# Reading a minibinder interface on a DNA repair methyltransferase

The binder covers a surface made of a strand and loop near the target's N-terminus, neighboring helices, and the C-terminal tail. The target is methylated-DNA--[protein]-cysteine S-methyltransferase from Phycisphaerae, and the binder is a 68-residue miniprotein that meets it mainly through its first and third helices. All structures and binding effects here are computed, and none was measured.

Target sequence: MRYRLLATPTGWFALIDDEGRLRTTWVESADDEELDGAERDESMYEELAGRIIAYFGGAPMDFNDVPTPGGPPFFRRCWEACRRIPPGETRTYAELAAMAGGGNAAARAAGQAMRNNRLPVIIPCHRVRGAGGRLGGFAGEDDPGSVAVDRKRWLLDHEITQTGAGAAALI

Starting binder: MSEEDKILEEIRKIMFRLRKFNKTMSKKEKIKKLKKVKRLLKKLDPKDPQVKFYSEIAEEFLEILKKQ

Modelled complex:
């Protein structure tokens, strides 16, 4: 298993290659125990890492060349639908389920698909929210005071800056 | 954790807080924190893409804030 770390404003963001299978995740620190026994390789995924850096810099980025991971057919449709949500926009879990070909009653299943997203940022699950303007959970956490929910809020605010107002409006 | 990683950690935390507290942080405090980011970046390899990224953002934000 090999990994590369990016020091994003939202935290240490890891690109992890396990036998040719890419995943992304936040880790708590550059020494996170999750990375124990893995080889740090700062040359891996150089072009993709550059696009992720540019995304955090406010550049419009697309990741459509990165394959959607394997999974249950409905989850894969949710991940594909999630990729179609533009930056600065959000969808509810019910709306995502409908985009994935489910009925509105499939909202809970769409939520589970987002909780199981192995490519956060690339598959922009932070753009999916709860009903009634509620932010909802992120990365398997739904505590409003958690680091994960703070990270989701940061990403959404970041994208709004890039689509509706210049940097001056938000600094 | 390397010395470079520790410096990047400090920089990224400042940048996170600048956005999170944008509406409540004073202009003076924002400038102070961005100047600290620039000082920390001088300790890192300027050819590192992350160093270039943070340098450009810090300079842009400082320029915007000084015009307000």
């Amino acid at each position: 298993m090999r990994y590369r770390l990016l020091a994003t404003p939202t935290g240490w963001f890891a690109l992890i290659d396990d036998e040719g299978r890419l995943r992304t995740t936040w880790v708590e620190s550059a020494d996170d125990e999750e990375l124990d026994g893995a080889e740090r390789d700062e040359s891996m995924y150089e072009e993709l890492a550059g696009r992720i850096i540019a995304y955090f810099g406010g550049a419009p980025m697309d990741f459509n060349d990165v394959p959607t991971p394997g999974g249950p057919p409905f989850f894969r449709r949710c991940w594909e639908a999630c990729r179609r949500i533009p930056p600065g926009e959000t969808r509810t879990y019910a709306e995502l389920a409908a985009m994935a070909g489910g009925g509105n009653a499939a909202a809970r299943a769409a939520g589970q698909a987002m909780r199981n997203n192995r490519l956060p940022v690339i598959i922009p699950c932070h753009r999916v929210r709860g009903a009634g303007g509620r932010l909802g959970g992120f990365a398997g956490e739904d505590d409003p005071g958690s680091v994960a929910v703070d990270r989701k809020r940061w990403l959404l605010d970041h994208e709004i800056t890039q689509t509706g107002a210049g940097a001056a409006a938000l600094i | 954790m390397s010395e470079e990683d520790k410096i990047l950690e400090e920089i990224r935390k400042i940048m996170f807080r600048l956005r999170k507290f944008n509406k409540t942080m004073s202009k003076k405090e924002k400038i102070k924190k961005l100047k600290k980011v620039k000082r920390l970046l001088k300790k890192l390899d300027p050819k590192d893409p992350q160093v270039k990224f943070y340098s450009e953002i810090a300079e842009e934000f400082l320029e915007i804030l000084k015009k307000q």

Each variant is compared with the baseline, the best design up to that point.

## 1. L18V+F53A

The binder's Leu18, in helix 1, makes no lasting target contact, while Phe53, in helix 3, rests against the target's Ile53, Phe56 and Gly57. What happens when both shrink in L18V+F53A?

Computed binding goes up, and this becomes the baseline. Val18 stays off the target, Ala53 only grazes target Ile53, and binder Phe16 gains contact with target Thr10. The ring appears dispensable, though neither replacement can be credited alone.

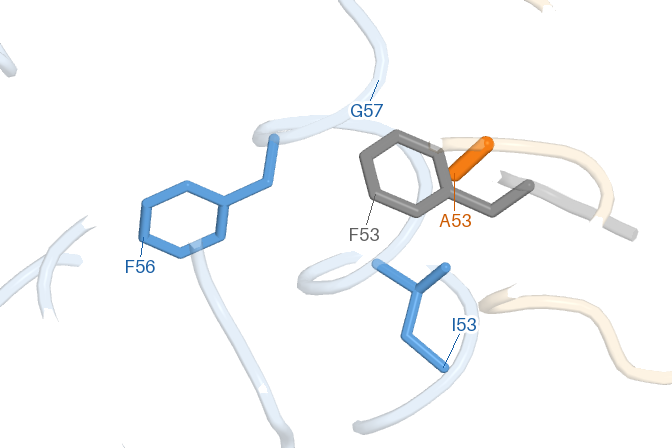
F53A beside target Ile53, Phe56 and Gly57, with the old side chain gray, the new one orange and target residues blue. In every panel, a dashed line is a polar contact in that particular model; the text goes by what most predictions agree on, which may be fewer bonds.

## 2. E9D+Y54I

Binder Glu9 leans on and hydrogen-bonds to target Trp12, and Tyr54 bonds to the target's Ala7 backbone while touching Pro9. How does E9D+Y54I fare?

Computed binding is about unchanged, so the baseline stays. Asp9 keeps both interactions with Trp12, while Ile54 merely brushes Ala7. The tyrosine's hydrogen bond therefore seems not to be essential.

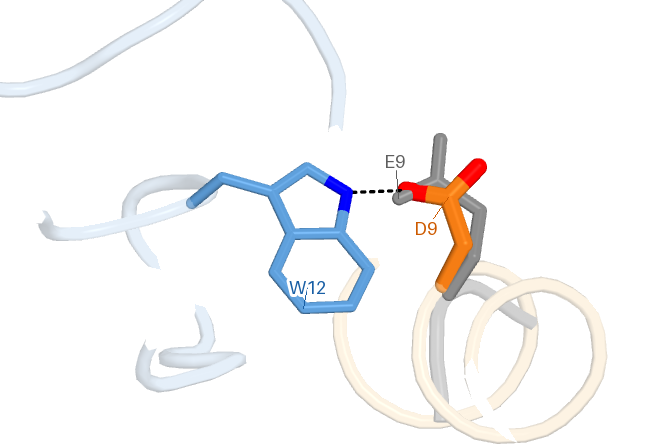
E9D beside target Trp12.

## 3. R19K+Y54R

Binder Arg19 lies against target Trp154 and His158, hydrogen-bonding to His158 and Thr161. What does R19K+Y54R do, given that it also replaces the tyrosine beside target Ala7 and Pro9?

It is strongly disfavored by the calculation, which finds no reliable placement for the binder. Lysine keeps the charge but lacks arginine's flat, multiply bonding tip. Either that loss or the new charge at 54 could be responsible.

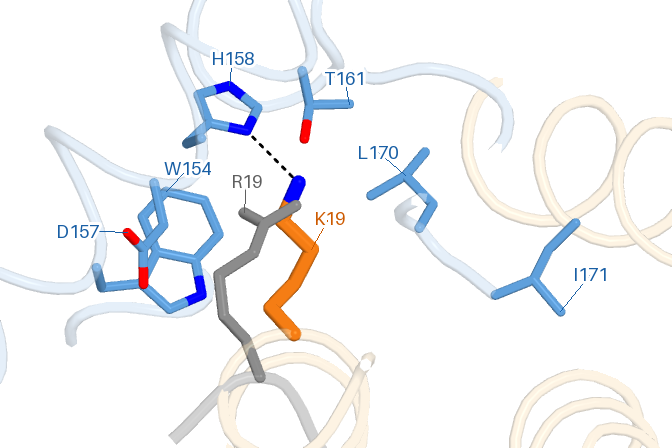
R19K with target Trp154, Asp157, His158, Thr161, Leu170 and Ile171.

## 4. D5E+K20V

Binder Asp5 touches target Trp12 and Ala30 and forms a salt bridge with Arg40; Lys20 forms one with target Asp150. What follows from D5E+K20V?

Computed binding goes down sharply, leaving the binder's position uncertain. Valine cannot make a salt bridge, and the longer glutamate may fit poorly, but the effects cannot be separated.

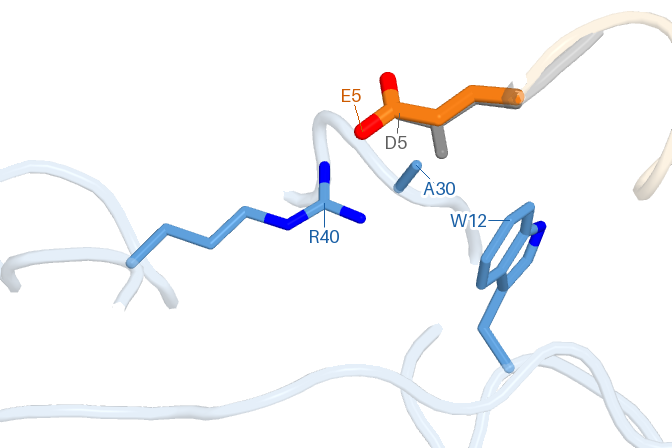
D5E laid onto the baseline pose, near target Trp12, Ala30 and Arg40.

## 5. R12H

Binder Arg12 runs along target Ala7, Thr8 and Gly11. What does a ring do here, in R12H?

It is predicted to diminish binding greatly. His12 touches Thr8, Pro9 and Gly11 but leaves Ala7, and binder Arg19 loses its bond to target His158. The shorter, mostly neutral side chain may seat helix 1 differently.

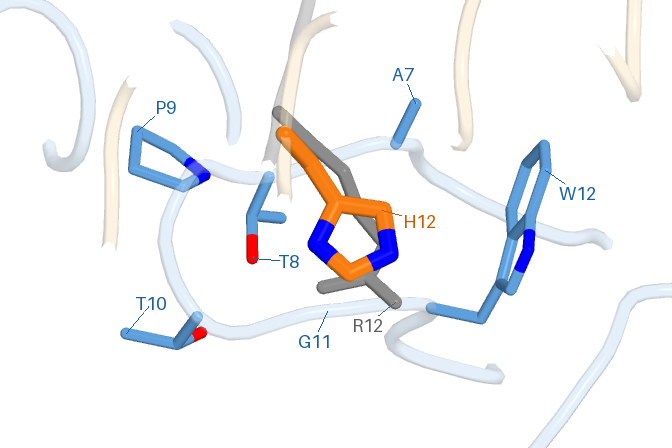
R12H along target Ala7 through Trp12.

## 6. L8S+R19A

Binder Leu8 touches target Ala7, and Arg19 reaches target Trp154, His158 and Thr161. How does the smaller pair L8S+R19A compare?

Computed binding drops steeply, and no dependable complex emerges. Serine offers less nonpolar surface and alanine cannot make arginine's side-chain bonds, so both may contribute.

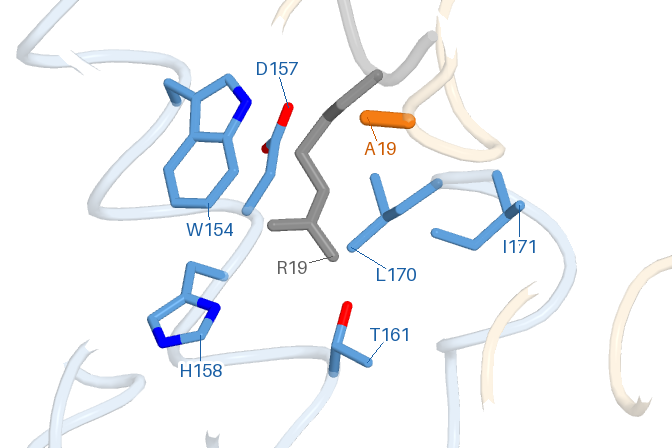
R19A laid onto the baseline pose, with target Trp154, His158 and Thr161 among the neighbors.

## 7. R19N+E56Y

Binder Glu56, in helix 3, has no persistent target partner. What comes of R19N+E56Y, which also changes the arginine bonded to target His158 and Thr161?

The calculation strongly disfavors it. Asn19 retains only the Trp154 contact, Tyr56 skims target Gly57, and binder Lys20 loses its salt bridge to Asp150. Asparagine is probably too short to reach arginine's partners, although Tyr56 may share the blame.

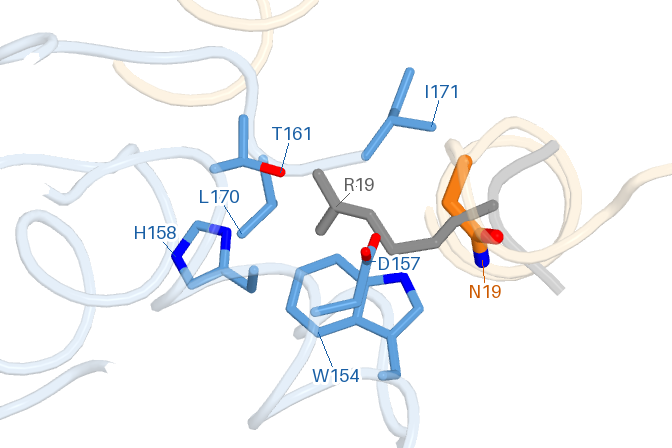
R19N with target Trp154, His158, Thr161 and nearby residues.

## 8. F16N+Q68Y

Binder Phe16 sits among target Pro9, Thr10, Asp150 and Trp154, whereas the terminal Gln68 lightly contacts target Ala168 and Ile171. Where does F16N+Q68Y lead?

Computed binding goes far down, with no trustworthy arrangement of the chains. The likelier cause is Asn16, a small polar group replacing a ring that links separate parts of the target.

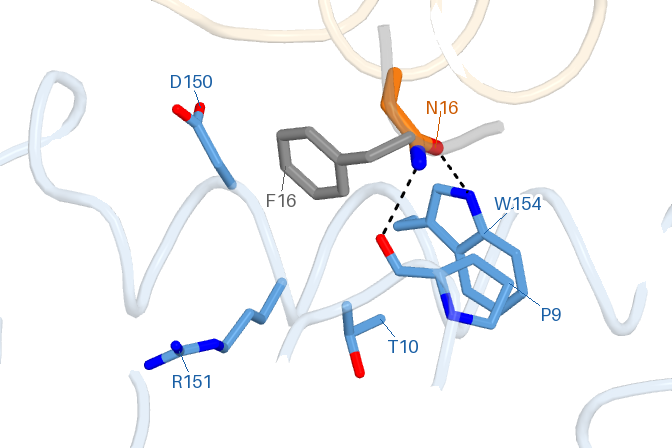
F16N among target Pro9, Thr10, Asp150, Arg151 and Trp154.

## 9. R19L+N22M

The binder's loop residue Asn22 touches target Leu170 and Ile171 and bonds to the Leu170 backbone, while Arg19 bonds to target His158 and Thr161. What if both turn nonpolar, in R19L+N22M?

This is predicted to diminish binding severely, and the docking becomes unreliable. Neither new side chain can replace those hydrogen bonds, which may explain the loss.

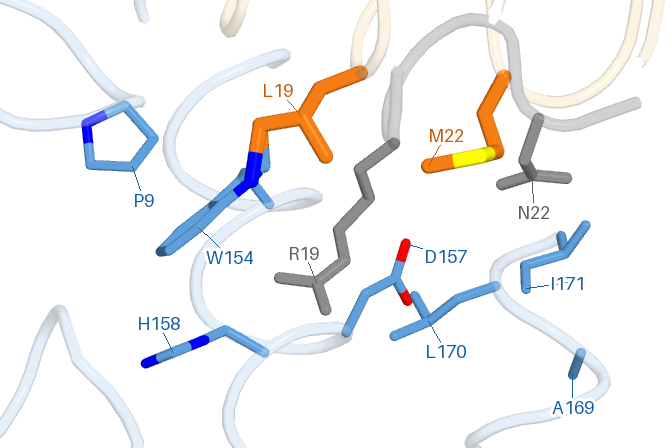
R19L+N22M near target Trp154, His158, Leu170 and Ile171.

## 10. Q50Y+I64F

In helix 3, Gln50 touches target Leu6 and Ile53 and bonds to the Ala7 backbone, and Ile64 meets target Ala168 and Ile171. What do the aromatic rings of Q50Y+I64F bring?

They are heavily disfavored by the calculation, which cannot settle on a pose. Crowding at either site, or loss of the glutamine's bond, is plausible.

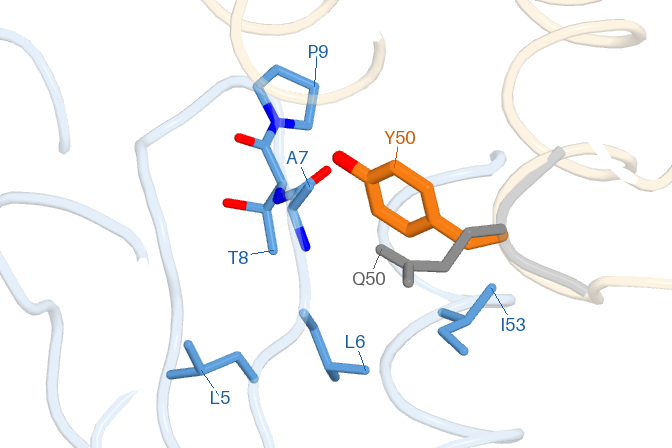
Q50Y laid onto the baseline pose, beside target Leu5 through Pro9 and Ile53.

## 11. E9P+Y54R

Binder Glu9 engages target Trp12, and Tyr54 engages target Ala7 and Pro9. How does E9P+Y54R turn out?

Computed binding falls a long way, and the complex is poorly defined. Proline tends to disrupt helices, but Y54R also appears in the disfavored variant 3, so both are suspects.

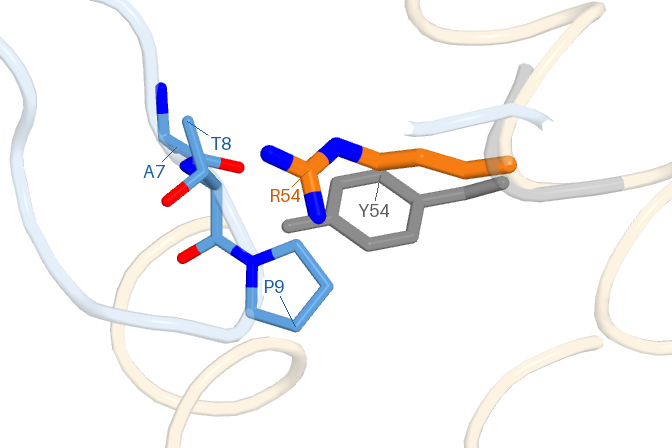
Y54R laid onto the baseline pose, beside target Ala7, Thr8 and Pro9.

## 12. F61S

Binder Phe61, in helix 3, rests on Ile171 at the target's very end. What does the small, polar replacement F61S do?

It is predicted to boost binding and becomes the baseline. Ser61 hydrogen-bonds to the target's Leu170 backbone, binder Met15 and Val18 now touch Leu170, and Arg19 bonds to the target's Ala169 backbone. Some earlier tail contacts, from binder Asn22, Lys30 and Ile64, disappear. Removing the ring apparently lets the tail settle between the binder's helices.

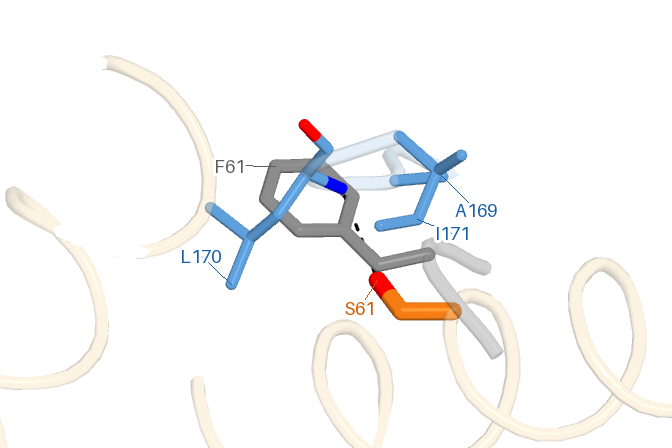
F61S beside target Ala169, Leu170 and Ile171.

## 13. E9L+Y54W

Binder Glu9 still bonds to target Trp12, and Tyr54 now bonds to the target backbone at Ala7 and Thr8 while touching Pro9. What about E9L+Y54W?

Computed binding goes down heavily, without a credible pose. Leucine gives up the bond to Trp12, and tryptophan may be too bulky where the smaller isoleucine was tolerated.

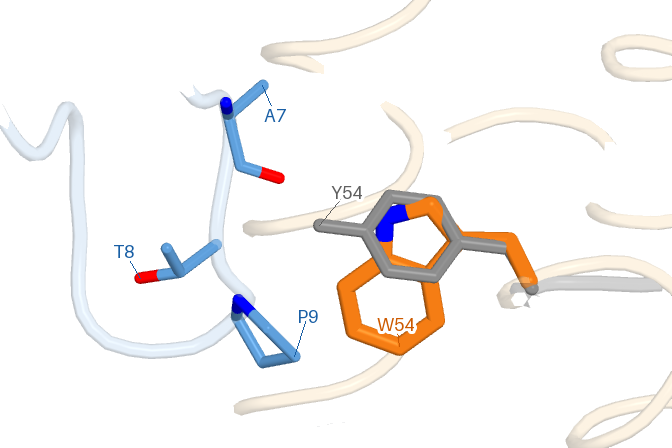
Y54W laid onto the baseline pose, beside target Ala7, Thr8 and Pro9.

## 14. L8M+E9D

Binder Leu8 contacts target Ala7, next to Glu9 on target Trp12. How does L8M+E9D compare?

The calculation favors it, and both replacements enter the baseline. Met8 and Asp9 keep the same partners, while binder Arg19 gains a bond to the target's Leu170 backbone and Gln50 gains packing against Ala7. A subtle reseating may be responsible, but neither replacement is tested alone.

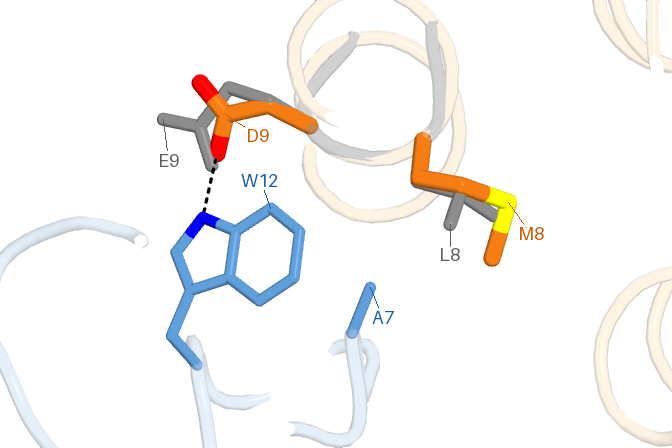
L8M+E9D beside target Ala7 and Trp12.

## 15. F16K+I64A

Binder Phe16 contacts target Pro9, Thr10, Asp150 and Trp154, and Ile64 now touches target Ala169. What is the effect of F16K+I64A?

It is predicted to diminish binding greatly, and no convincing placement is found. Lysine could in principle pair with Asp150, but probably cannot replace the ring's broad packing. Ala64 also removes nonpolar surface.

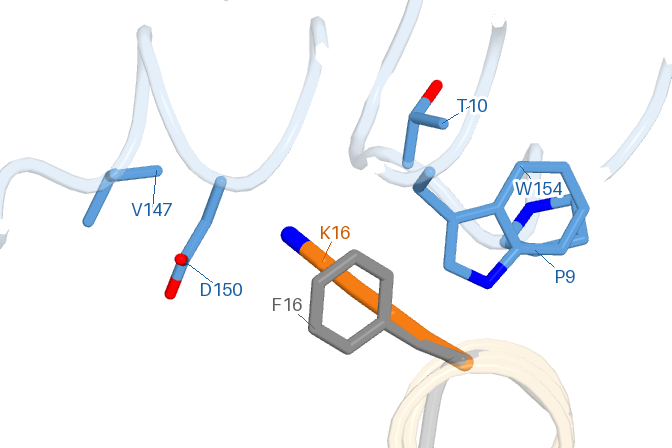
F16K laid onto the baseline pose, among target Pro9, Thr10, Val147, Asp150 and Trp154.

## 16. R12K

Binder Arg12 still lies along target Ala7, Thr8 and Gly11. What happens with R12K, which keeps the charge?

Computed binding goes down sharply. Lys12 keeps those contacts and adds target Trp12, though the previous gains by binder Arg19 and Gln50 vanish. The contacts hardly explain so large a drop; taken with R12H, it suggests that arginine's particular shape matters.

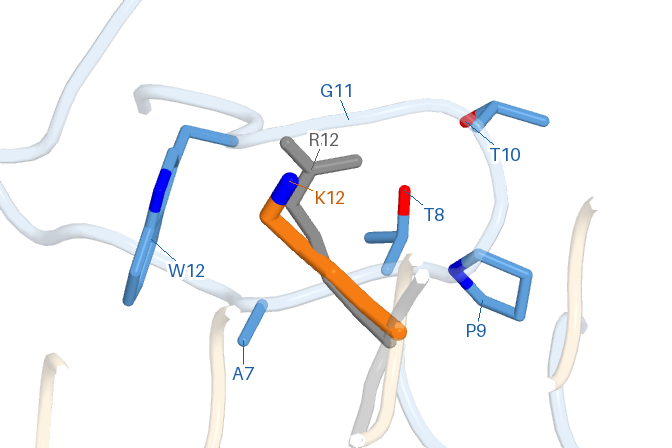
R12K along target Ala7 through Trp12.

## 17. V18I+N22I

Binder Val18 touches target Leu170, and Asn22 touches target Ile171. What does V18I+N22I achieve?

Computed binding holds roughly level, and the baseline stays. Neither isoleucine keeps a stable target contact, and Arg19 loses its bond to Ala169, so these contacts appear secondary.

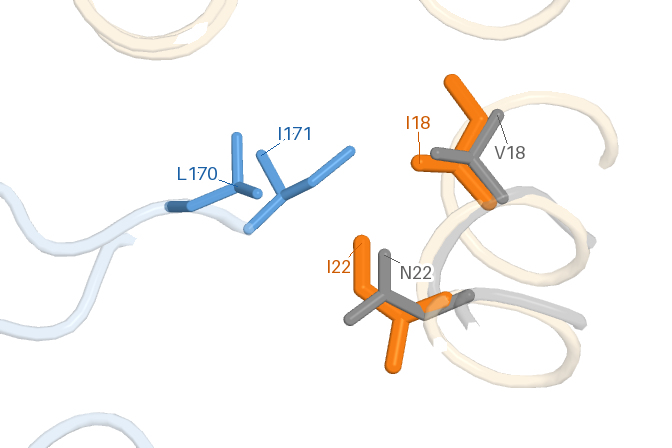
V18I+N22I near target Leu170 and Ile171.

## What this target wants

The best design is variant 14, carrying L8M+E9D+L18V+F53A+F61S. Its modelled interface is confident, and its computed binding is far better than the start's.

Final binder: MSEEDKIMDEIRKIMFRVRKFNKTMSKKEKIKKLKKVKRLLKKLDPKDPQVKAYSEIAEESLEILKKQ

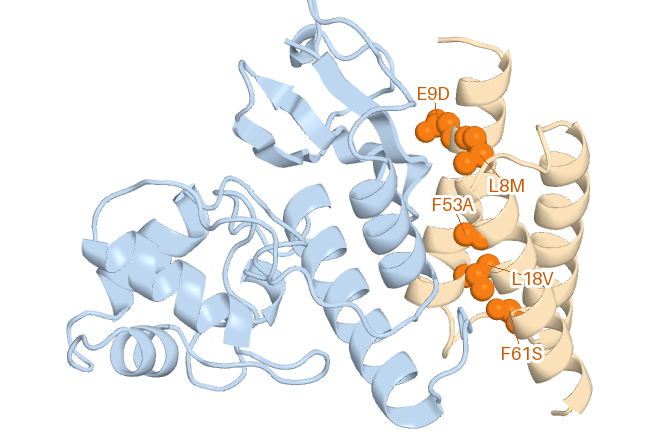
The final complex, with the target pale blue, the binder pale orange and the changed side chains as orange spheres.

The predictions favor an interface carried by helix 1: Arg12 along the target's strand and loop, Phe16 between target Pro9 and Trp154, and Arg19 reaching target His158 and the tail backbone. The evidence is cleanest for Arg12, since positions 16 and 19 change only in pairs. Less certainly, they favor keeping binder Asp5 and Lys20 for salt bridges, a nonpolar residue at 8, and an acid at 9 facing target Trp12.

On helix 3, they favor serine at 61 to bond with the target's tail, accept alanine at 53, and retain Gln50, Tyr54 and Ile64. They argue against treating lysine as equivalent to arginine and against polar replacements for Phe16. With the caution due to paired changes, they also discourage arginine or tryptophan at 54 and new rings at 50 and 64.